The target is the POTRA domain of cell division protein DivIB from Streptococcus pyogenes serotype M2.

Target sequence: SKKKEFSVRGNHQTNLDELIKASKVKASDYWLTLLISPGQYERPILRTIPWVKSVHLSYHFPNHFLFNVIEF

Starting antibody Fv, numbered sequentially along each chain: VH: QVQLQQSGPRLVRPSQTLSLTCAISGDSISSSARIWSWIRQSPSRGLEWLGRTVFLPNIPNKYAVSVESRITVNPDTSRNQFTLQLNSVTPEDTALYYCARIDVSEGPNTAFDYWGQGTLVTVSS VL: QSALTQPASVSGSPGQSITISCTGTSSDVGSGYYLHWYQQHPDKAPKVLLYEVSKRPSGVSSRFSGSKSGNTASLTISGLQAEDQADYHCQSVPYGMISVFGGGTKLTVL

The two are predicted to dock like this:
Amino acid sequence: SKKKEFSVRGNHQTNLDELIKASKVKASDYWLTLLISPGQYERPILRTIPWVKSVHLSYHFPNHFLFNVIEF
Amino acid sequence: QVQLQQSGPRLVRPSQTLSLTCAISGDSISSSARIWSWIRQSPSRGLEWLGRTVFLPNIPNKYAVSVESRITVNPDTSRNQFTLQLNSVTPEDTALYYCARIDVSEGPNTAFDYWGQGTLVTVSS
Amino acid sequence: QSALTQPASVSGSPGQSITISCTGTSSDVGSGYYLHWYQQHPDKAPKVLLYEVSKRPSGVSSRFSGSKSGNTASLTISGLQAEDQADYHCQSVPYGMISVFGGGTKLTVL
Repeated sequence: SKKKEFSVRGNHQTNLDELIKASKVKASDYWLTLLISPGQYERPILRTIPWVKSVHLSYHFPNHFLFNVIEF
Repeated sequence: QVQLQQSGPRLVRPSQTLSLTCAISGDSISSSARIWSWIRQSPSRGLEWLGRTVFLPNIPNKYAVSVESRITVNPDTSRNQFTLQLNSVTPEDTALYYCARIDVSEGPNTAFDYWGQGTLVTVSS
Repeated sequence: QSALTQPASVSGSPGQSITISCTGTSSDVGSGYYLHWYQQHPDKAPKVLLYEVSKRPSGVSSRFSGSKSGNTASLTISGLQAEDQADYHCQSVPYGMISVFGGGTKLTVL
């Protein structure tokens, strides 16, 4: 079993830790939930970090999840 | 060894409900690391994904827009199977129907690794 | 949601290389690693041929290779053999795990 790894691309003011915290993602979440319902992690980011214009959570095999961010 | 065994009628009349069953052996419908889907195939449309069910808290089924008003997929954990119901069928629903699995237990591989044997369903008067 | 575009048919002679294209949009084929290819012989269910653009499952010949550029993925079969005569399908899994298939390509080995 592999643990989830996260990274970010496109950020300037926002760092990865802020995105993880804002997303409300937990280590105990099922991998499948992140794949099938990424919006539940993206919307809290948009609601709480005002300089994030858009965010897309995507998967990169085998255990990597990427926040693609566009800031204002 | 995972096997998906399909059953159901092969002839359905227009306006009736098409019902198919996919029985699972060697795996569990209630696994939180699987996606269970129905896919159909016709000469005119090729392969067409219809919908899927997952065994996760608060995650509803998802269906293709083309059939979402008429389709239901029901897991049955006591029988380790899942069913397709497609209401109000027309001859355009004539197709070879497959059930199929995605397994994400070793990482999110989104390819369908096991398929049922296929059921050719004809919708005709 | 539109099917991905594949040529309806492709043909080649034994020993040749052929390529089957699969074209979508920036939101499906162009968006990442969620692109798979299936081989389907007559009267059989499809079988995974390549996953995540170019990865081969155990038991799949290295004659099969895949690539992607922009919104188009390509399946290349080198050293064409009679048993390669089959239908080939591409699949994209865009955002939200909604599967989208191509229309399929019938490969004829002459």

All structures and binding changes here are computed predictions, not lab measurements.

Problem: The first round pairs VH G107L in CDR-H3 with VL Y34F in CDR-L1. The starting design has no reliable placement on the target, so the old contacts are unknown. Is this variant a downgrade?

Solution: No, it is a predicted upgrade and becomes the template, the design that further substitutions build on. Both new residues rest against target L35 and Y59, and VH L107 also reaches target W31. Greater hydrophobicity probably suits this nonpolar patch, though neither substitution can take the credit alone.

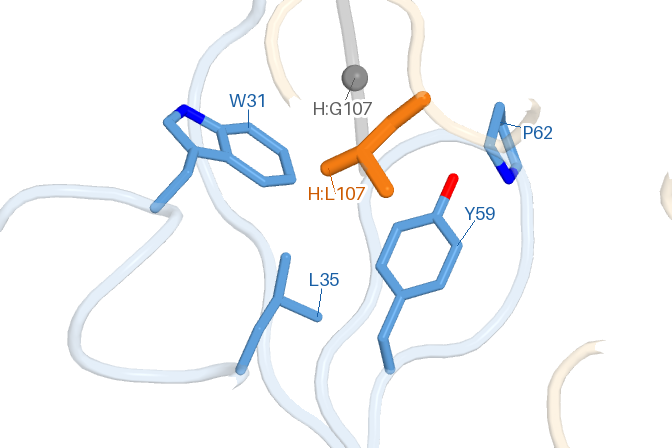
VH G107L beside target W31, L35, Y59 and P62, with the old residue in gray, the new in orange and the target in blue. In every panel, a dashed line is a polar contact in that particular model; the text counts only contacts that most of the models share.

Problem: VH P108 in CDR-H3 lies against target Y59 and F61. Does P108M improve complementarity?

Solution: No, predicted binding is about the same, and the template stays. The methionine finds no lasting contact, but VH L107 leaves target W31 and Y59 for F61, and VL Y33 gains a hydrogen bond to target H60. These shifts may cancel out.

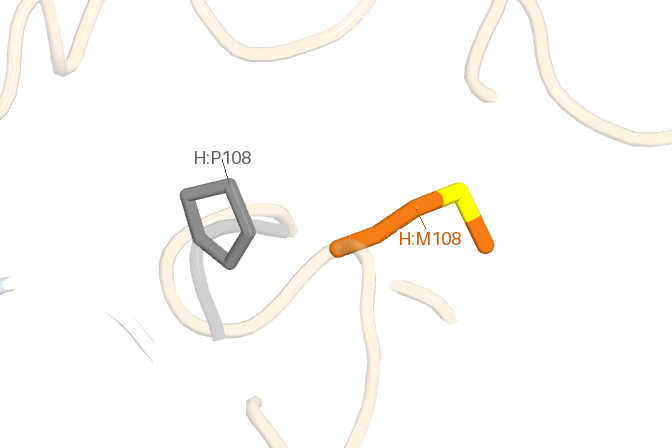
VH P108M, with the old binder overlaid on the new pose and no target residue close enough to draw.

Problem: VL G32 in CDR-L1 has no consistent contact with the target. Would you keep G32L or drop it?

Solution: Either way; modelled binding hardly shifts, so the template retains glycine. The leucine also finds no partner, suggesting that hydrophobic bulk adds little where it cannot reach the target.

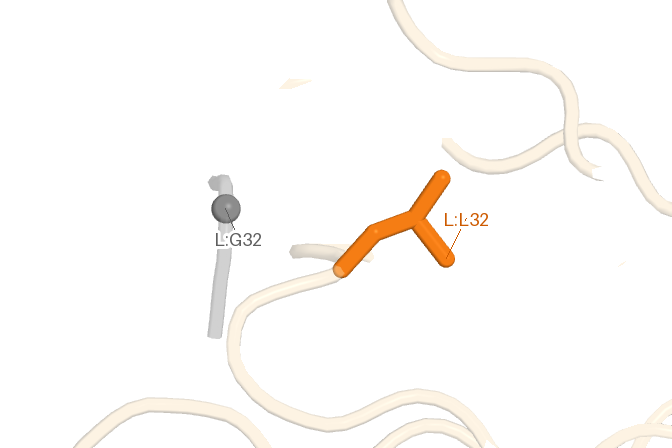
VL G32L, with the old binder overlaid on the new pose and no target residue in range.

Problem: VH P108 touches target Y59 and F61, while VL M97 in CDR-L3 touches target L35 and I36. Does combining VH P108V with VL M97R gain or lose affinity?

Solution: It loses predicted affinity and is discarded. The antibody no longer settles into a reliable pose. A charged arginine against two aliphatic side chains is a plausible cause, but the valine may also disturb CDR-H3.

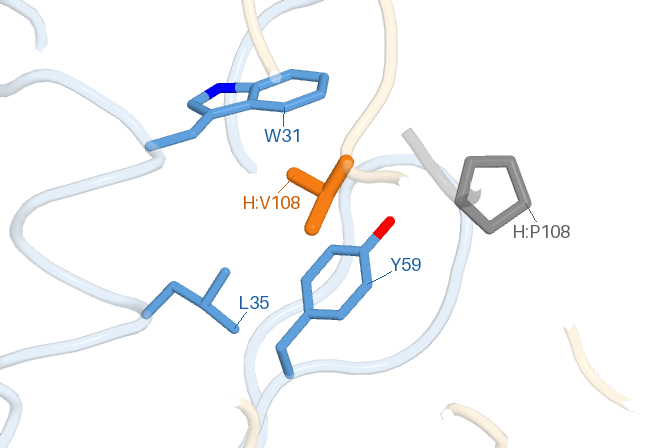
VH P108V near target W31, L35 and Y59, with the old binder overlaid on the new pose.

Problem: VH I35 in CDR-H1 sits against target L32 and I36, and VL G96 in CDR-L3 grazes target L35, I36 and P38. Should VH I35H with VL G96W count as a downgrade?

Solution: Yes, a large predicted downgrade, and the template stands. No dependable pose emerges. Histidine may be too polar for its nonpolar neighbors, or tryptophan too big for the space glycine leaves; this round cannot separate the two.

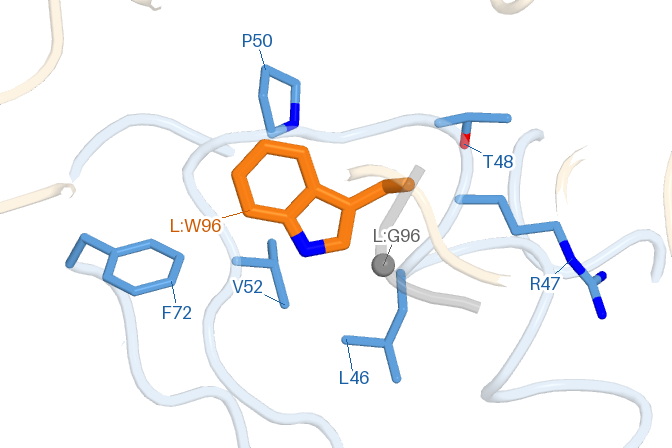
VL G96W near target L46, R47, T48, P50, V52 and F72, with the old binder overlaid on the new pose.

Problem: VL Y33 in CDR-L1 contacts target S58 and Y59 and hydrogen bonds to the latter's backbone. VL G96 skims target L35, I36 and P38. Do VL Y33I and G96I improve the fit?

Solution: No, predicted binding worsens, and neither is kept. VL I33 meets target F61 and VL I96 meets target P38, while CDR-H3 contacts rearrange. Isoleucine cannot supply tyrosine's hydrogen bond, which may explain the loss, although crowding at VL 96 could contribute.

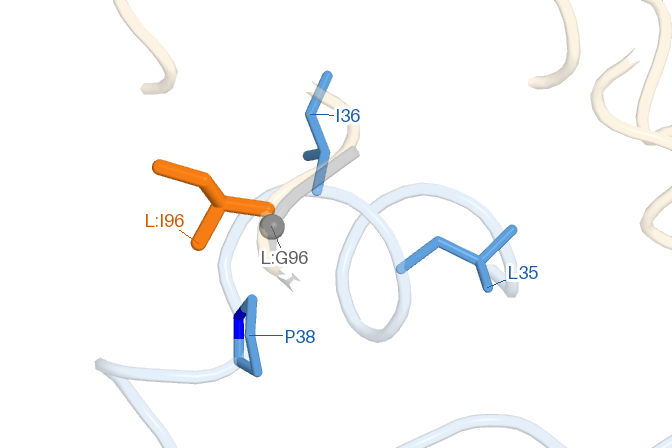
VL G96I beside target L35, I36 and P38.

Problem: VH L107 nestles against target W31, L35 and Y59. Is L107M one to keep or drop?

Solution: Either would do; computed binding is similar, and leucine stays. Methionine holds target W31 and Y59 and trades L35 for P62 and N63. The position appears to accept either hydrophobic shape.

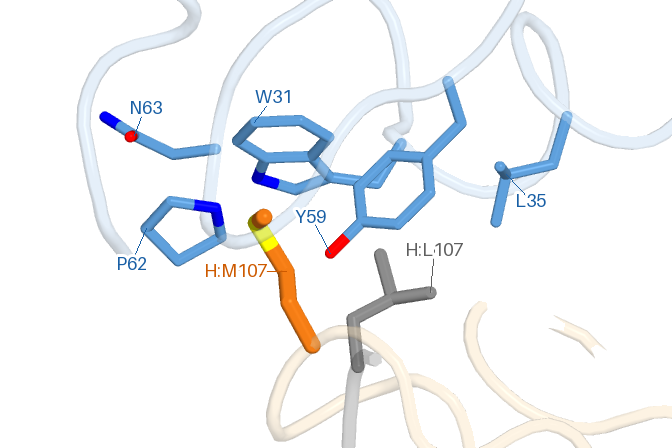
VH L107M among target W31, L35, Y59, P62 and N63.

Problem: VH R52 in CDR-H2 leans on target I36. VL Y95 in CDR-L3 contacts target P38 and E42, hydrogen bonding to the glutamate. Tell me whether VH R52F with VL Y95F gains or loses affinity.

Solution: It is predicted to lose affinity, so the template is unchanged. Both substitutions remove polar groups, but the pose becomes too uncertain for contacts to show which one matters.

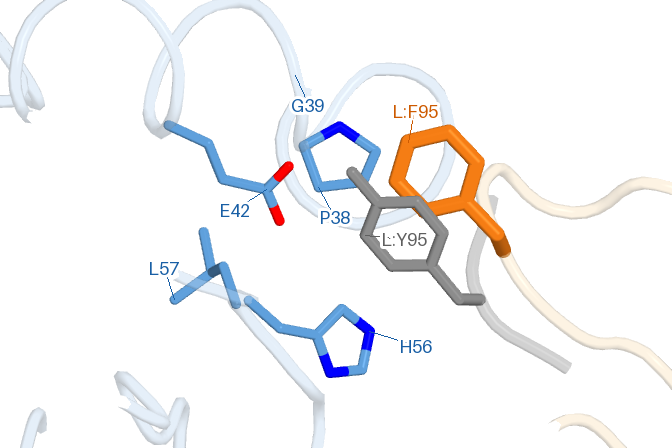
VL Y95F near target P38, G39, E42, H56 and L57.

Problem: VL Y95L alone replaces that same tyrosine, the partner of target P38 and E42. Is it a downgrade from the template?

Solution: No, the prediction is essentially a lateral move, and tyrosine stays. Leucine keeps target P38 but gives up E42, while VH I59 picks up target I36 and CDR-H3 contacts shift. The hydrogen bond therefore looks dispensable, which casts some suspicion on VH R52F in the previous round.

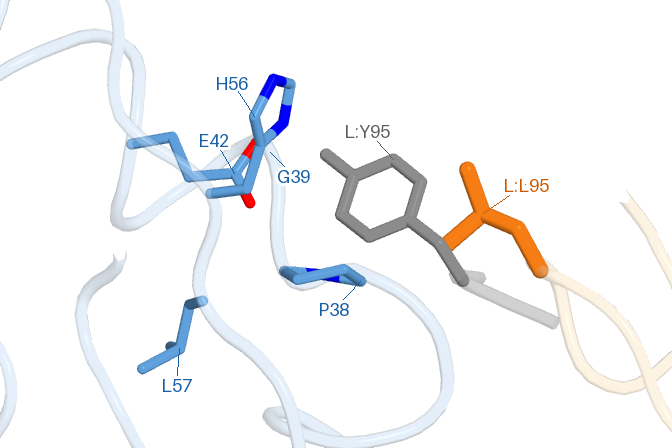
VL Y95L near target P38, G39, E42, H56 and L57.

Problem: In CDR-H3, VH V104 touches target L32 and L35, while VH N109 has no stable partner. Do V104P and N109T improve complementarity?

Solution: Yes, predicted binding improves greatly, and this becomes the template. VH P104 keeps both contacts, adds target W31 and forms a backbone hydrogen bond to target Y59. VH T109 meets target F61, as does VH L107, which leaves target W31 and Y59. VL Y33 gains a hydrogen bond to target H60. Proline and the branched threonine may stiffen the loop in a useful shape, though their separate contributions are unknown.

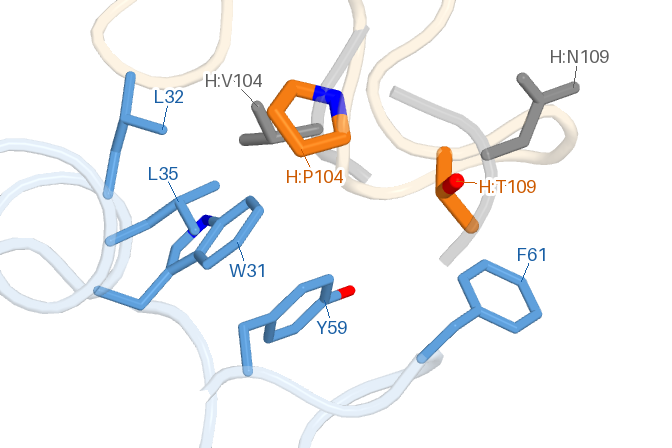
VH V104P and N109T with target W31, L32, L35, Y59 and F61, the old binder overlaid on the new pose.

Problem: VL Y95 now rests on target P38 and hydrogen bonds to target E42 and the G39 backbone. Would you keep Y95R or drop it?

Solution: Either way; expected binding holds level, and the template keeps tyrosine. Arginine retains target P38 and forms a salt bridge with E42. That pairing may only repay the lost hydrogen bonds and the packing lost elsewhere, on target L32 and I36.

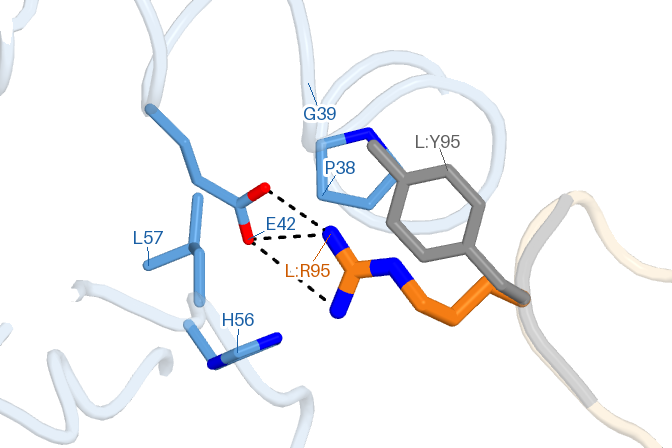
VL Y95R near target P38, G39, E42, H56 and L57.

Problem: VH R34 in CDR-H1 only brushes target L32. Does R34S gain or lose affinity?

Solution: Neither; predicted affinity is about the same, and the substitution is not carried forward. Serine makes the same glancing contact, so the long, charged side chain probably contributes little.

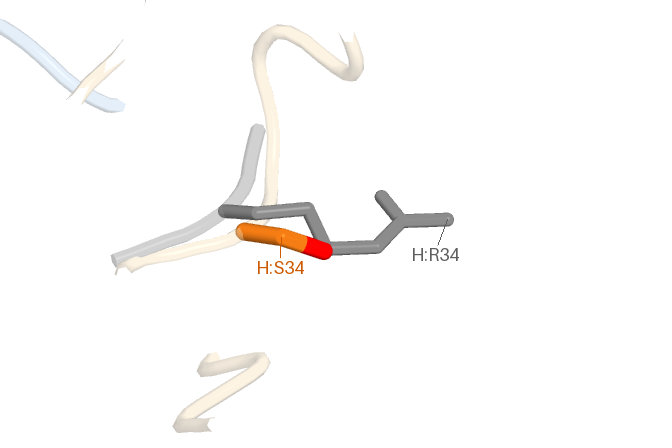
VH R34S, with no target residue near enough to show.

Problem: VH A33 in CDR-H1 lightly touches target W31 and L32, and VH L56 in CDR-H2 presses against target Y30 and L32. Should A33S with L56F be considered a downgrade?

Solution: Yes, a large one in the prediction, and the pair is rejected. VH S33 and S32 form hydrogen bonds to target Y30, and VH F56 still touches it. However, VH F56 and I35 both lack contact with target L32, although VH V54 gains it. The new bonds apparently cannot make up for disturbed hydrophobic packing.

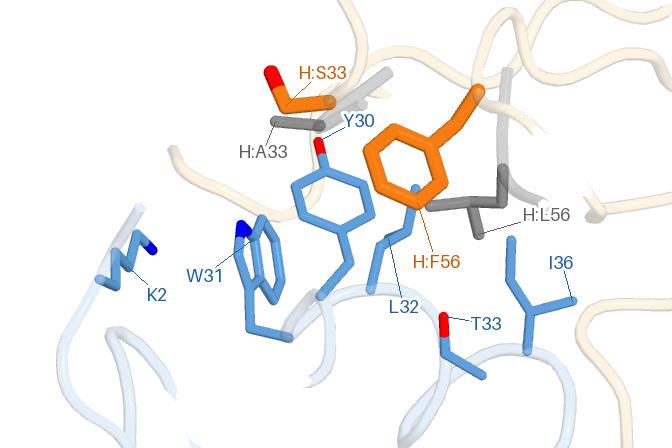
VH L56F and A33S with target K2, Y30, W31, L32, T33 and I36.

Problem: VH S105 in CDR-H3 touches target W31. VL Y33 lies against target H60 and hydrogen bonds to it and to the target Y59 backbone. Do VH S105V and VL Y33V improve the fit?

Solution: No, modelled binding worsens sharply, and the template stays. VH V105 still touches target W31, but VL V33 has no steady partner. Both variants lacking this tyrosine fare worse, suggesting that its reach and hydroxyl matter, though each carries a second substitution.

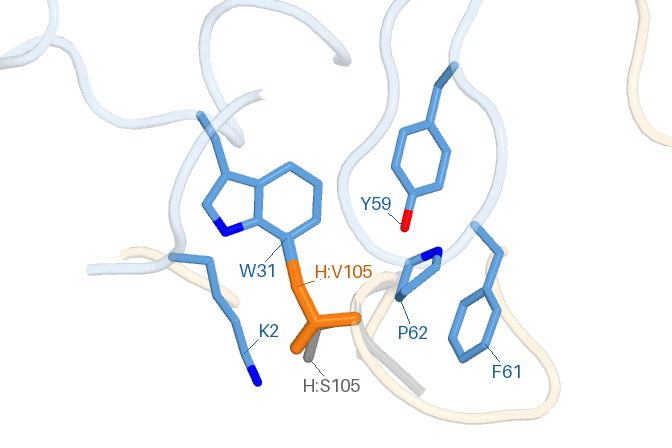
VH S105V near target K2, W31, Y59, F61 and P62.

Problem: VH A33S now comes alone, replacing the alanine that grazes target W31 and L32. Would you keep it or drop it?

Solution: Keep it; predicted binding improves slightly, giving a new template. Serine only skims target L32, while the VH S105 backbone gains a hydrogen bond to target K2, so the benefit may be indirect. This also points to VH L56F as the likely trouble in the earlier pair, perhaps because its ring fits poorly beside target L32.

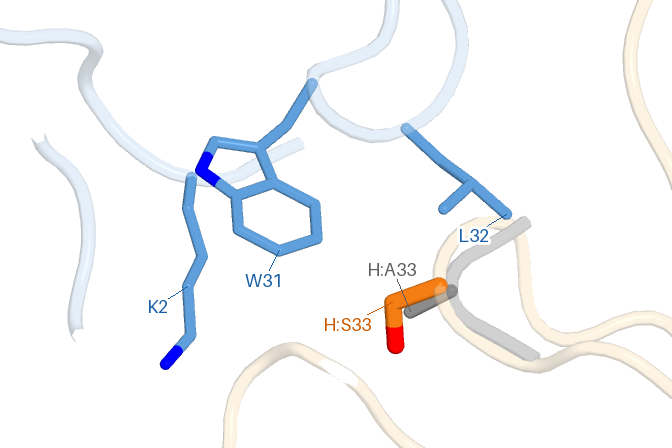
VH A33S near target K2, W31 and L32.

Problem: VH I35 contacts target L32 and I36, and VL M97 contacts target L35 and I36. Tell me whether VH I35Y with VL M97L gains or loses affinity.

Solution: It loses predicted affinity and is set aside. VL L97 preserves both contacts, whereas VH Y35 keeps only target I36. As with histidine earlier, a polar ring may be a poor replacement for isoleucine, though neither is tested alone.

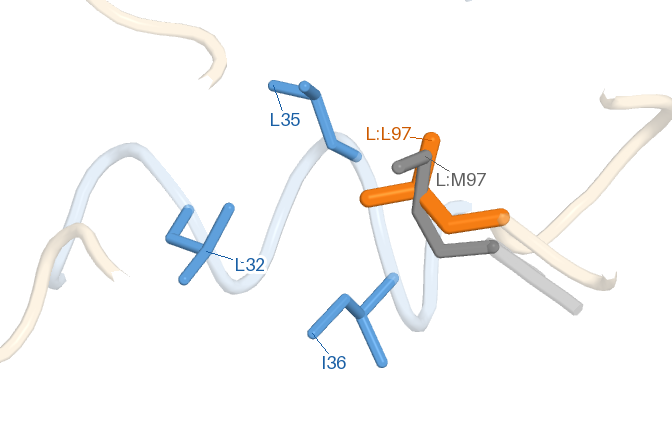
VL M97L beside target L32, L35 and I36.

The best design overall carries VH A33S, V104P, G107L and N109T, plus VL Y34F. It is predicted to bind far better than the start, with moderate confidence in the modelled interface.

Final sequence: VH: QVQLQQSGPRLVRPSQTLSLTCAISGDSISSSSRIWSWIRQSPSRGLEWLGRTVFLPNIPNKYAVSVESRITVNPDTSRNQFTLQLNSVTPEDTALYYCARIDPSELPTTAFDYWGQGTLVTVSS VL: QSALTQPASVSGSPGQSITISCTGTSSDVGSGYFLHWYQQHPDKAPKVLLYEVSKRPSGVSSRFSGSKSGNTASLTISGLQAEDQADYHCQSVPYGMISVFGGGTKLTVL

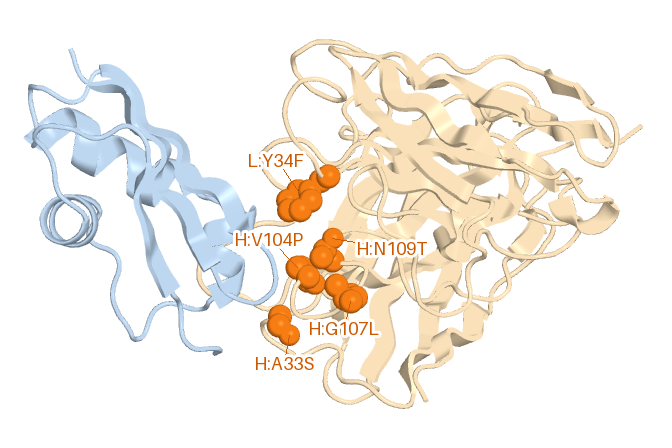
The whole final complex, with the target in pale blue, the binder in pale orange and side chains that differ from the start as orange spheres.

The predictions favor a binder that covers the target's helical W31, L32, L35 and I36 with nonpolar, nonaromatic side chains, here VH I35, L56 and P104 and VL M97. Alongside, target Y59, H60 and F61 take a mix of packing and hydrogen bonds. VL F34 and the VH P104 backbone engage Y59, VH L107 and T109 cover F61, and a tyrosine at VL 33 bonds to H60 and the Y59 backbone. The largest predicted step comes from pairing proline at VH 104 with threonine at VH 109.

There is latitude at VH 107, where leucine or methionine serves, and at VL 95, where tyrosine, leucine and arginine all reach target P38. The substitutions at peripheral VL 32 and VH 34 make little difference. The predictions argue against phenylalanine at VH 56 and, from paired substitutions only, against rings at VH 35 or VH 52, bulk at VL 96, arginine at VL 97 and aliphatic replacements for VL Y33.